# Side-chain requirements for a minibinder against an Aeromonas Mor transcription activator domain-containing protein

The chemical problem at this site is to cover exposed aliphatic and aromatic side chains while accommodating the arginines, lysines and glutamates among them. The target is a largely helical Mor transcription activator domain-containing protein from Aeromonas, and the binder is an 88-residue, three-helix miniprotein.

Target sequence: MKIDYAELLSNEAMFDVFLKSCKVKRDETLGLLFESIKDGLDRQSCFSEKLRASIFIAICETLGGSQIYMPRGEYLRDSLIRFSIFKEFDGKNTKLLAIKYGMSVRNIQTILDDQRTQNRLARDCIERLGVNRA

Starting binder: SELTDEEKVEIAVEEFMMNKLITKILIKAYNKFGEKVLSRKDRQTLVRMMKEPFIRMLELAIEFGVPINQKEVLEMLRQILELERKAN

Modelled complex:
Amino acid sequence: MKIDYAELLSNEAMFDVFLKSCKVKRDETLGLLFESIKDGLDRQSCFSEKLRASIFIAICETLGGSQIYMPRGEYLRDSLIRFSIFKEFDGKNTKLLAIKYGMSVRNIQTILDDQRTQNRLARDCIERLGVNRA
Amino acid sequence: SELTDEEKVEIAVEEFMMNKLITKILIKAYNKFGEKVLSRKDRQTLVRMMKEPFIRMLELAIEFGVPINQKEVLEMLRQILELERKAN
């Protein structure tokens, strides 16, 4: 039987039981997580037990239900190459960069173009979220 | 004592991946509990909490060249904007 956590959190008697079970069973990892969420919400002056519980359950379902794997080595290599080439590019030196990094001029140009496209997308996303980020 | 470019990129990649994960977790929390469980104030708080790691993730991609998946980022943006509209 699958637990409907939305129903559990909406029913005050069931919610009270849930909160007590989370607070009484303080194994090292889950207890620290549950308290850390409270501390984070308190620092933002927005604490709510239902908000705390909602975040806690989402963390557990995200991390407990599947392996979250990112191929970190591939990201690191790609990021370093892009960062280095974009930092060193001066508008005229694609041939020098090709020699330095052991790539074709076409490869250097593709890296620069891809980074520009990605940067435009990222800036558009930030702008669409709103100018009142503060 | 300055960090090398490689060390800066390593830190940026770790921070990027963490901020992406945090954003997805907070979107999930809203989708599962926002309308059924959370007050309007709590929903607004959750939307505010989503935006910061999402923006930070994108800033790291711009500054350090961390690769992004365009389809994934646009879907995350769509979700945040939709949830903001619902919470307001």

All structures and binding outcomes here come from computation, and none is measured. Mutations always refer to the binder. Each design is built on and compared with the template, the best design up to that point.

## K32R, D42E, I55R, L77E

With K32R, D42E, I55R and L77E, the design ranks about level with the template, which stays. R32 keeps the salt bridge to target E61, and E42 the hydrogen bond to target S48. In helix 3, E77 trades contact with target L129 for a salt bridge to R128. That gain may be offset in helix 2, where R55 also loses target L129 and brings like charge near R133.

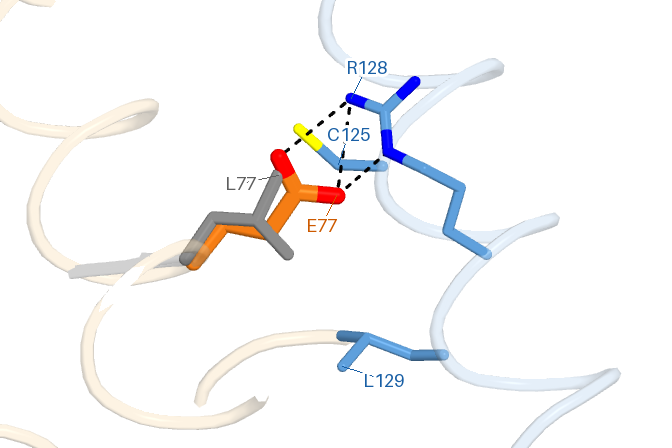
L77E beside target C125, R128 and L129, with the old side chain gray, the new one orange and target residues blue. Throughout, dashed lines are the polar contacts of just the one model drawn; only those that persist from model to model count as bonds in the text.

## V9D, A29I, I55R, F64Y

V9D, A29I, I55R and F64Y make the design far less likely to bind, by the model, and leave no reliable pose. In the template, V9 of helix 1 rests against target L76, S79, L80 and F83, and F64 also meets F83. Burying a carboxylate in this largely nonpolar patch is a plausible cause, though no mutation is isolated.

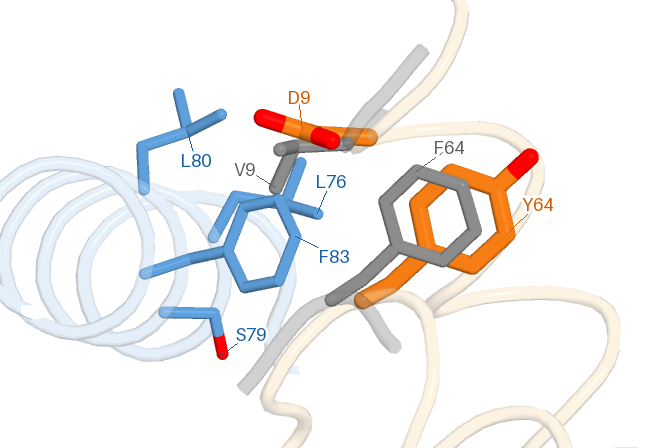
V9D and F64Y near target L76, S79, L80 and F83.

## E14K, I62L, L77E

E14K, I62L and L77E leave the rank essentially unchanged and are not adopted. K14 reaches target P71, and L62 covers target N119, A122 and R123 as its isomer does. E77 again pairs with target R128, but the backbone hydrogen bond from binder A61 to target Q115 disappears.

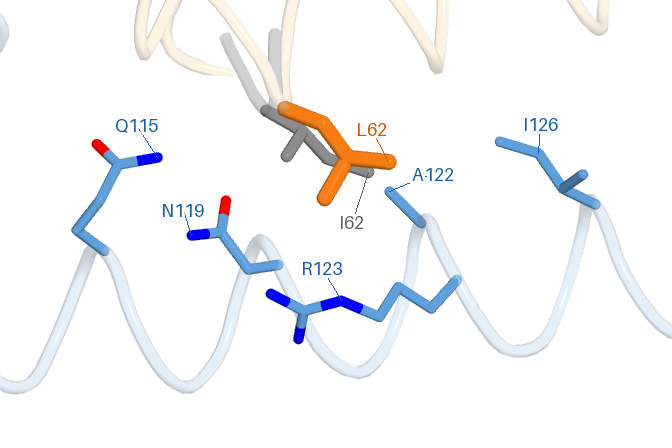
I62L with target Q115, N119, A122, R123 and I126.

## E52N, L58K

The E52N and L58K design ranks worse and is dropped. Both sites lie in helix 2. N52 loses the salt bridge to target R133, while K58 keeps target A122 but exchanges I126 for C125. The charged lysine probably suits this nonpolar surface less well than leucine.

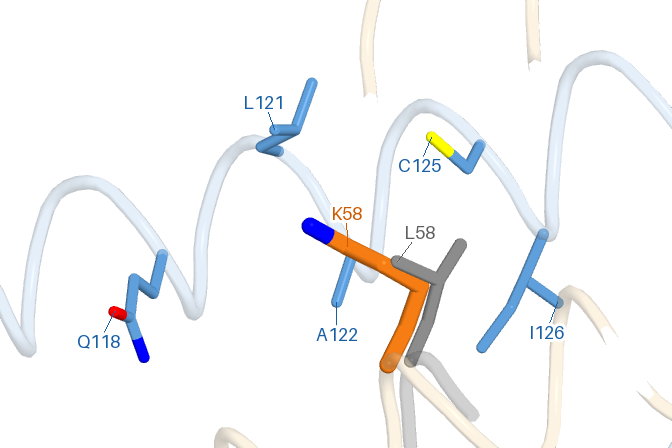
L58K with target A122, C125 and I126.

## K20R, L38S

After K20R and L38S the rank is much the same, so the template stands. Neither residue at position 20 makes a lasting contact. S38, in the first loop, gives up leucine's contacts with target K50 and L51, which therefore appear dispensable.

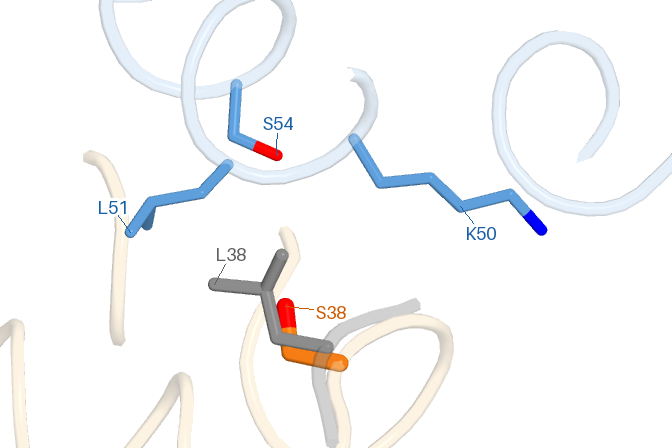
L38S near target K50, L51 and S54.

## K28I, K51Q, E52N

Combining K28I, K51Q and E52N neither raises nor lowers the rank appreciably, and the template is retained. I28 only grazes target A58 and T62. Q51 loses the hydrogen bond to the target L129 backbone, and N52 again loses target R133. Tolerance of E52N here points toward L58K as the earlier liability.

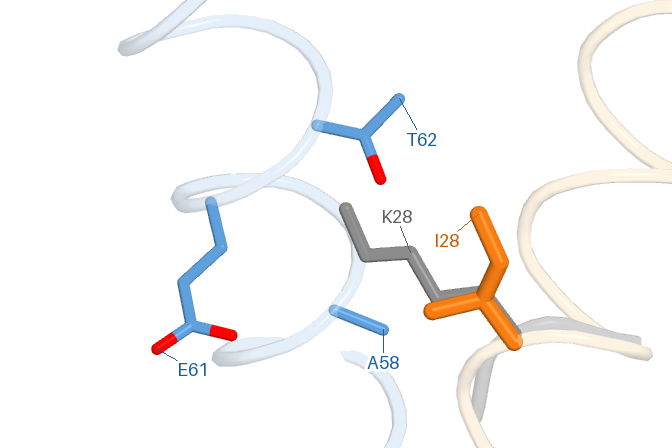
K28I beside target A58, E61 and T62.

## L81F, E84Q

L81F and E84Q, late in helix 3, give a comparable rank and are set aside. The larger F81 keeps target L129 and adds R128 without evident benefit. Position 84 has no persistent contact as either acid or amide.

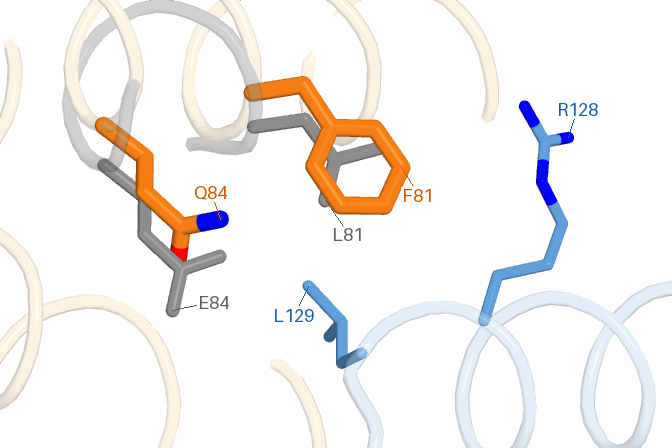
L81F and E84Q near target R128 and L129.

## F54D, P67D

With F54D and P67D, binding is about as likely as before, by the model, and the template stays. D54 still touches target L129, suggesting that the ring is not essential. In the second loop, D67 replaces proline's contact with target Y75 by a backbone hydrogen bond, while binder L81 loses target L129.

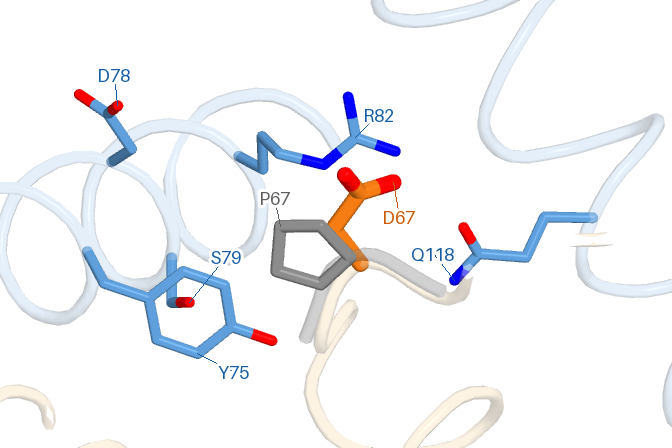
P67D with target Y75, S79 and R82.

## E6K, V9S, V37N, F64L

The design carrying E6K, V9S, V37N and F64L ranks lower and is discarded. K6 and L64 preserve contacts with target L80 and F83, respectively. S9 retains only L80 of valine's patch, and N37 loses target K50 while hydrogen bonding to S10 and the A6 backbone. The new polar bonds may not repay the lost nonpolar coverage.

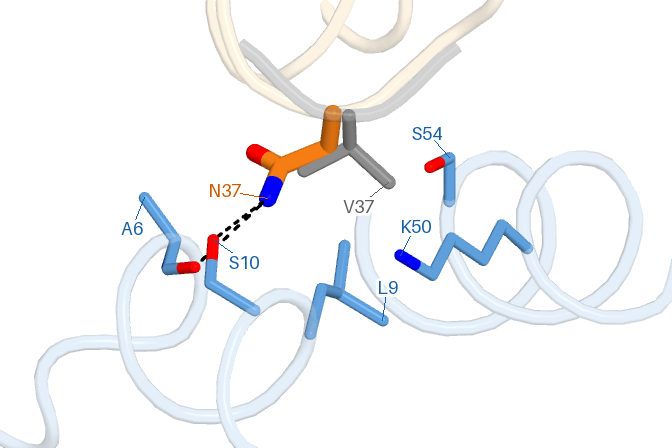
V37N with target A6, L9, S10 and K50.

## R48G, I68M

R48G and I68M have little effect on rank and are not kept. G48 removes only glancing contacts with target Q44 and C46. M68 extends to target L121 and A122 and preserves the hydrogen bond to Q118, which uses the binder backbone and so can survive a side-chain change.

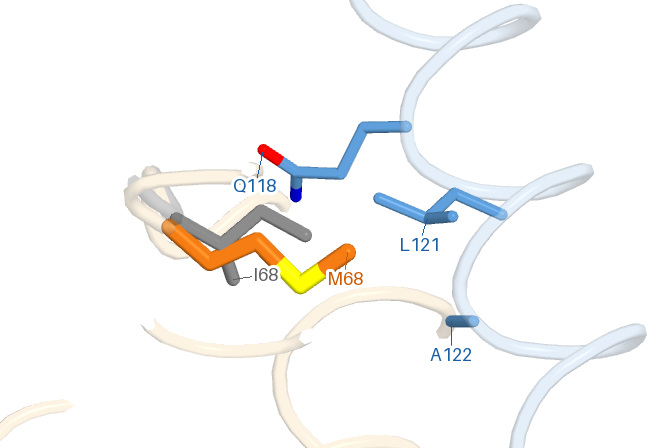
I68M with target Q118, L121 and A122.

## D5G, E14Y, K36E, L38K

D5G, E14Y, K36E and L38K together rank alongside the template, which remains. G5 loses target F83 and the salt bridge to K87, E36 loses target A6 and S10, and K38 loses target K50 and L51. Y14 gains target M70 and P71. Either that gain compensates or the lost contacts matter little.

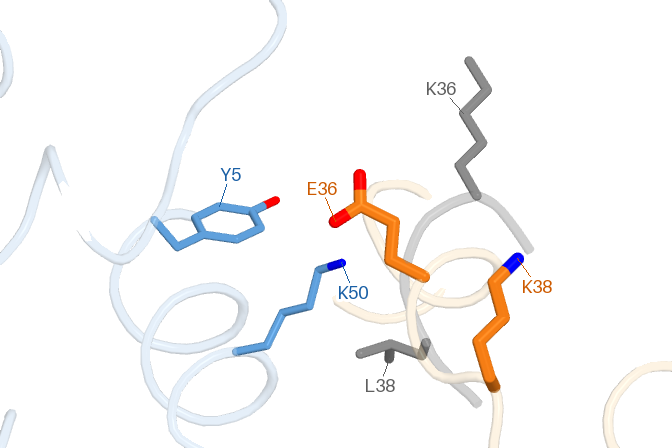
K36E and L38K near target Y5 and K50, with the old binder laid onto the new pose.

## A29F, F54I, G65H

Introducing A29F, F54I and G65H leaves the rank about where it is, and the template is unchanged. H65, in the second loop, reaches target R82, F83, F86 and Q115, far more surface than glycine can cover. However, F29 finds no stable partner, I54 only brushes target L129, and binder F33 loses target L9 and S54. Gains and losses may cancel.

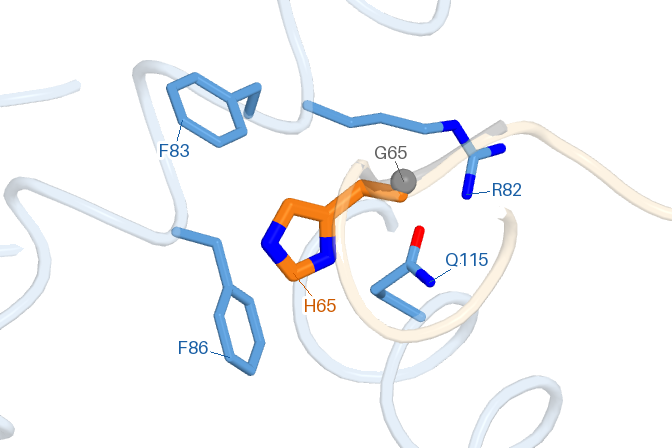
G65H with target R82, F83, F86 and Q115, with the old binder laid onto the new pose.

## L58A, V73F, L81P, E84A

L58A, V73F, L81P and E84A yield a design that is less likely to bind, by the model, and is not pursued. A58 still meets target A122 and I126, but with a much smaller side chain, and F73 gains target L121 and C125. P81 loses target L129 and may distort helix 3, while A84 makes no steady contact. Thinner packing and helix disruption are both possible causes.

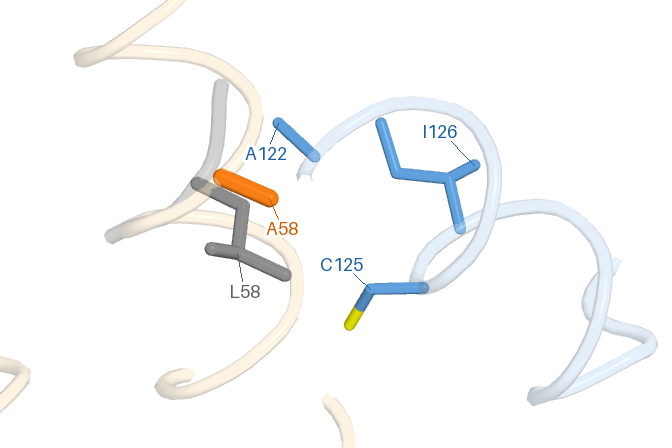
L58A with target A122, C125 and I126.

## M17F, K28L, P67D

With M17F, K28L and P67D, the design ranks higher and becomes the template. In helix 1, F17 moves from target M70 to the rings of P71 and Y75, and L28 settles against target A58, which lysine only skims. D67 keeps target Y75 and reaches the positively charged R82. Since P67D brings no gain alongside F54D, the nonpolar additions may matter more, but none is tested alone.

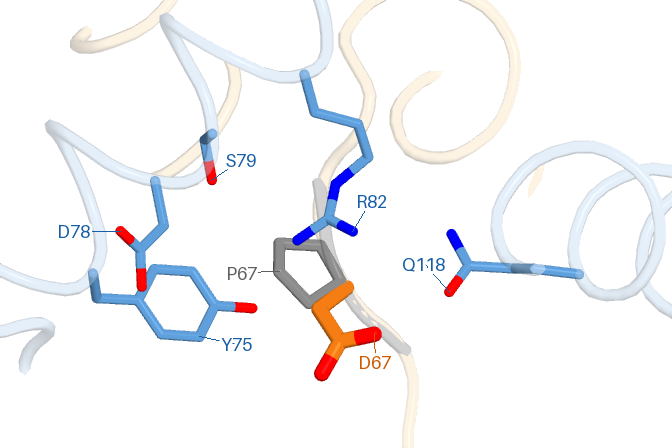
P67D with target Y75, D78, S79 and R82.

## V9I, V13Y, F33T, I62N

V9I, V13Y, F33T and I62N lower the rank and are left behind. I9 keeps valine's partners, while Y13 leaves target L76 for P71 and Y75, and binder F17 loses Y75. T33 hydrogen bonds to target S54 but gives up A6 and I57, and N62 loses target A122 and R123. Replacing these hydrophobic side chains with polar ones is a likely cost.

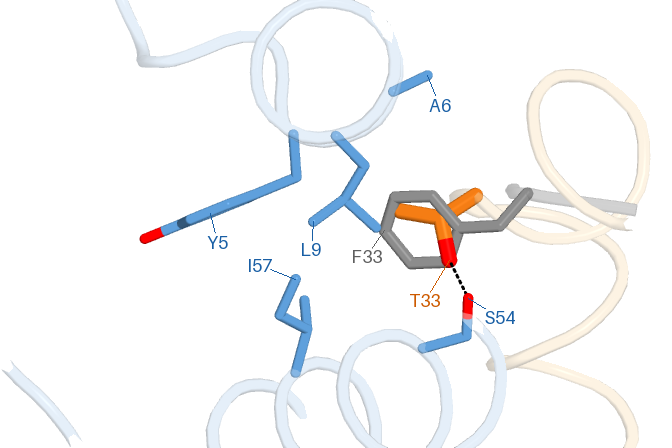
F33T with target Y5, A6, L9, S54 and I57.

## T45D, I62L, G65Y, L77E

The T45D, I62L, G65Y and L77E design ranks better and is the new template. Y65 keeps the backbone hydrogen bond to target R82 and lays its side chain against F83, F86 and Q115. D45 retains target C46 but loses L51, L62 preserves isoleucine's contacts, and E77 pairs with target R128. I62L and L77E give no gain earlier, making the aromatic packing of Y65 an attractive explanation. It remains uncertain, because histidine reaches the same patch in a design that does not improve.

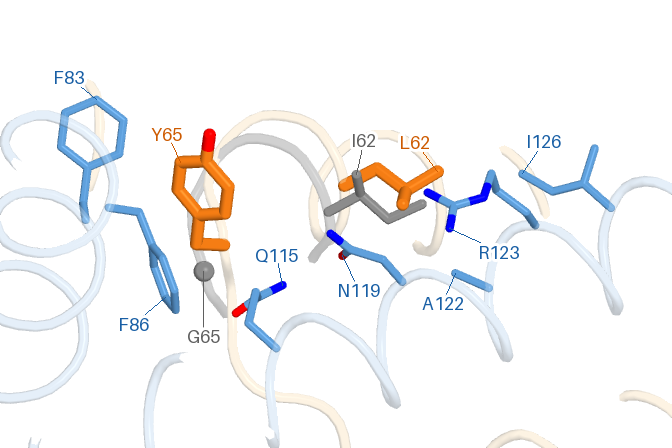
I62L and G65Y with target F83, F86, Q115, N119, A122 and R123.

## M49L, V66L

M49L and V66L make binding more likely, by the model, and both enter the template. In helix 2, L49 keeps target Q44 and exchanges L41 for C46. L66 preserves the loop's backbone hydrogen bond to target Q118, while binder D67 loses a salt bridge to target R82. These contacts do not explain the improvement.

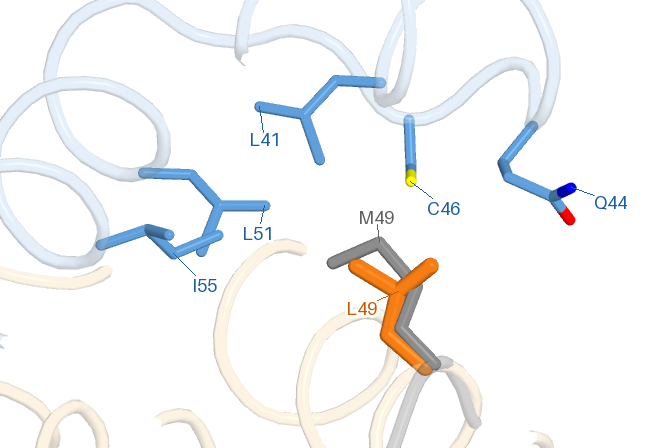
M49L with target L41, Q44 and C46.

## V37Y, K51F, E59M, V73I

With V37Y, K51F, E59M and V73I, the design ranks far lower and is not adopted. Y37 exchanges target A6 for S10, I73 loses target L121, and F51 and M59 make no lasting contacts. The pose shifts, and the start of helix 1 loses contacts with target S79, L80 and F83. Tyrosine may be too bulky for valine's place, though the other mutations could contribute.

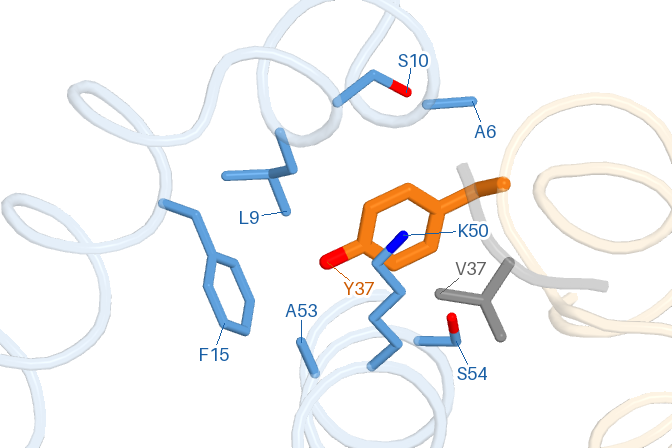
V37Y near target A6, L9, S10 and K50, with the old binder laid onto the new pose.

## What the predictions favor at this site

The best design carries M17F, K28L, T45D, M49L, I62L, G65Y, V66L, P67D and L77E. It ranks far better than the start, and its interface is predicted with confidence.

Final binder: SELTDEEKVEIAVEEFFMNKLITKILILAYNKFGEKVLSRKDRQDLVRLMKEPFIRMLELALEFYLDINQKEVLEMERQILELERKAN

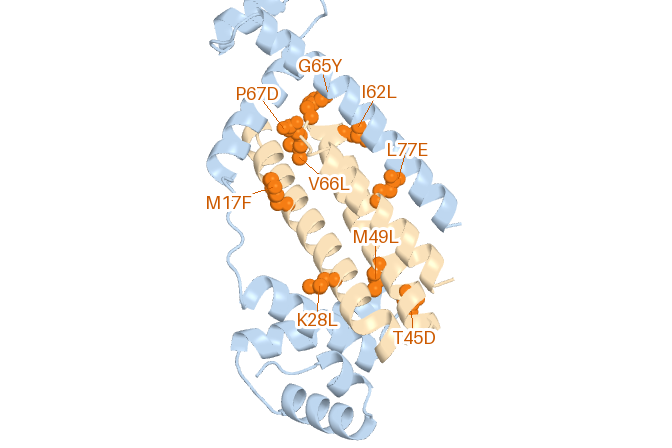
The final complex, with the target pale blue, the binder pale orange and side chains that differ from the start as orange spheres.

The predictions favor broad nonpolar coverage, although mutations made in groups leave individual contributions uncertain. In helix 1, that means valine at 9 against target L80 and F83, an aromatic at 17 beside target Y75, and aliphatic residues at 25 and 28 over target A58. Phenylalanine at 33 and a compact valine at 37 cover the surface around target A6 and L9.

In helix 2, leucine suits position 49 beside target C46, and sizeable aliphatic side chains suit 58 and 62 around target A122. The second loop favors tyrosine at 65 against target F83 and F86, with backbone hydrogen bonds from 66 and 68 to target Q118. Glutamate at 77 complements target R128, though its salt bridge does not guarantee a gain.

The changes to avoid are those that plausibly account for lower ranks: polar or charged residues at binder positions 9, 33 and 62, lysine or alanine at 58, asparagine or tyrosine at 37, and proline within helix 3.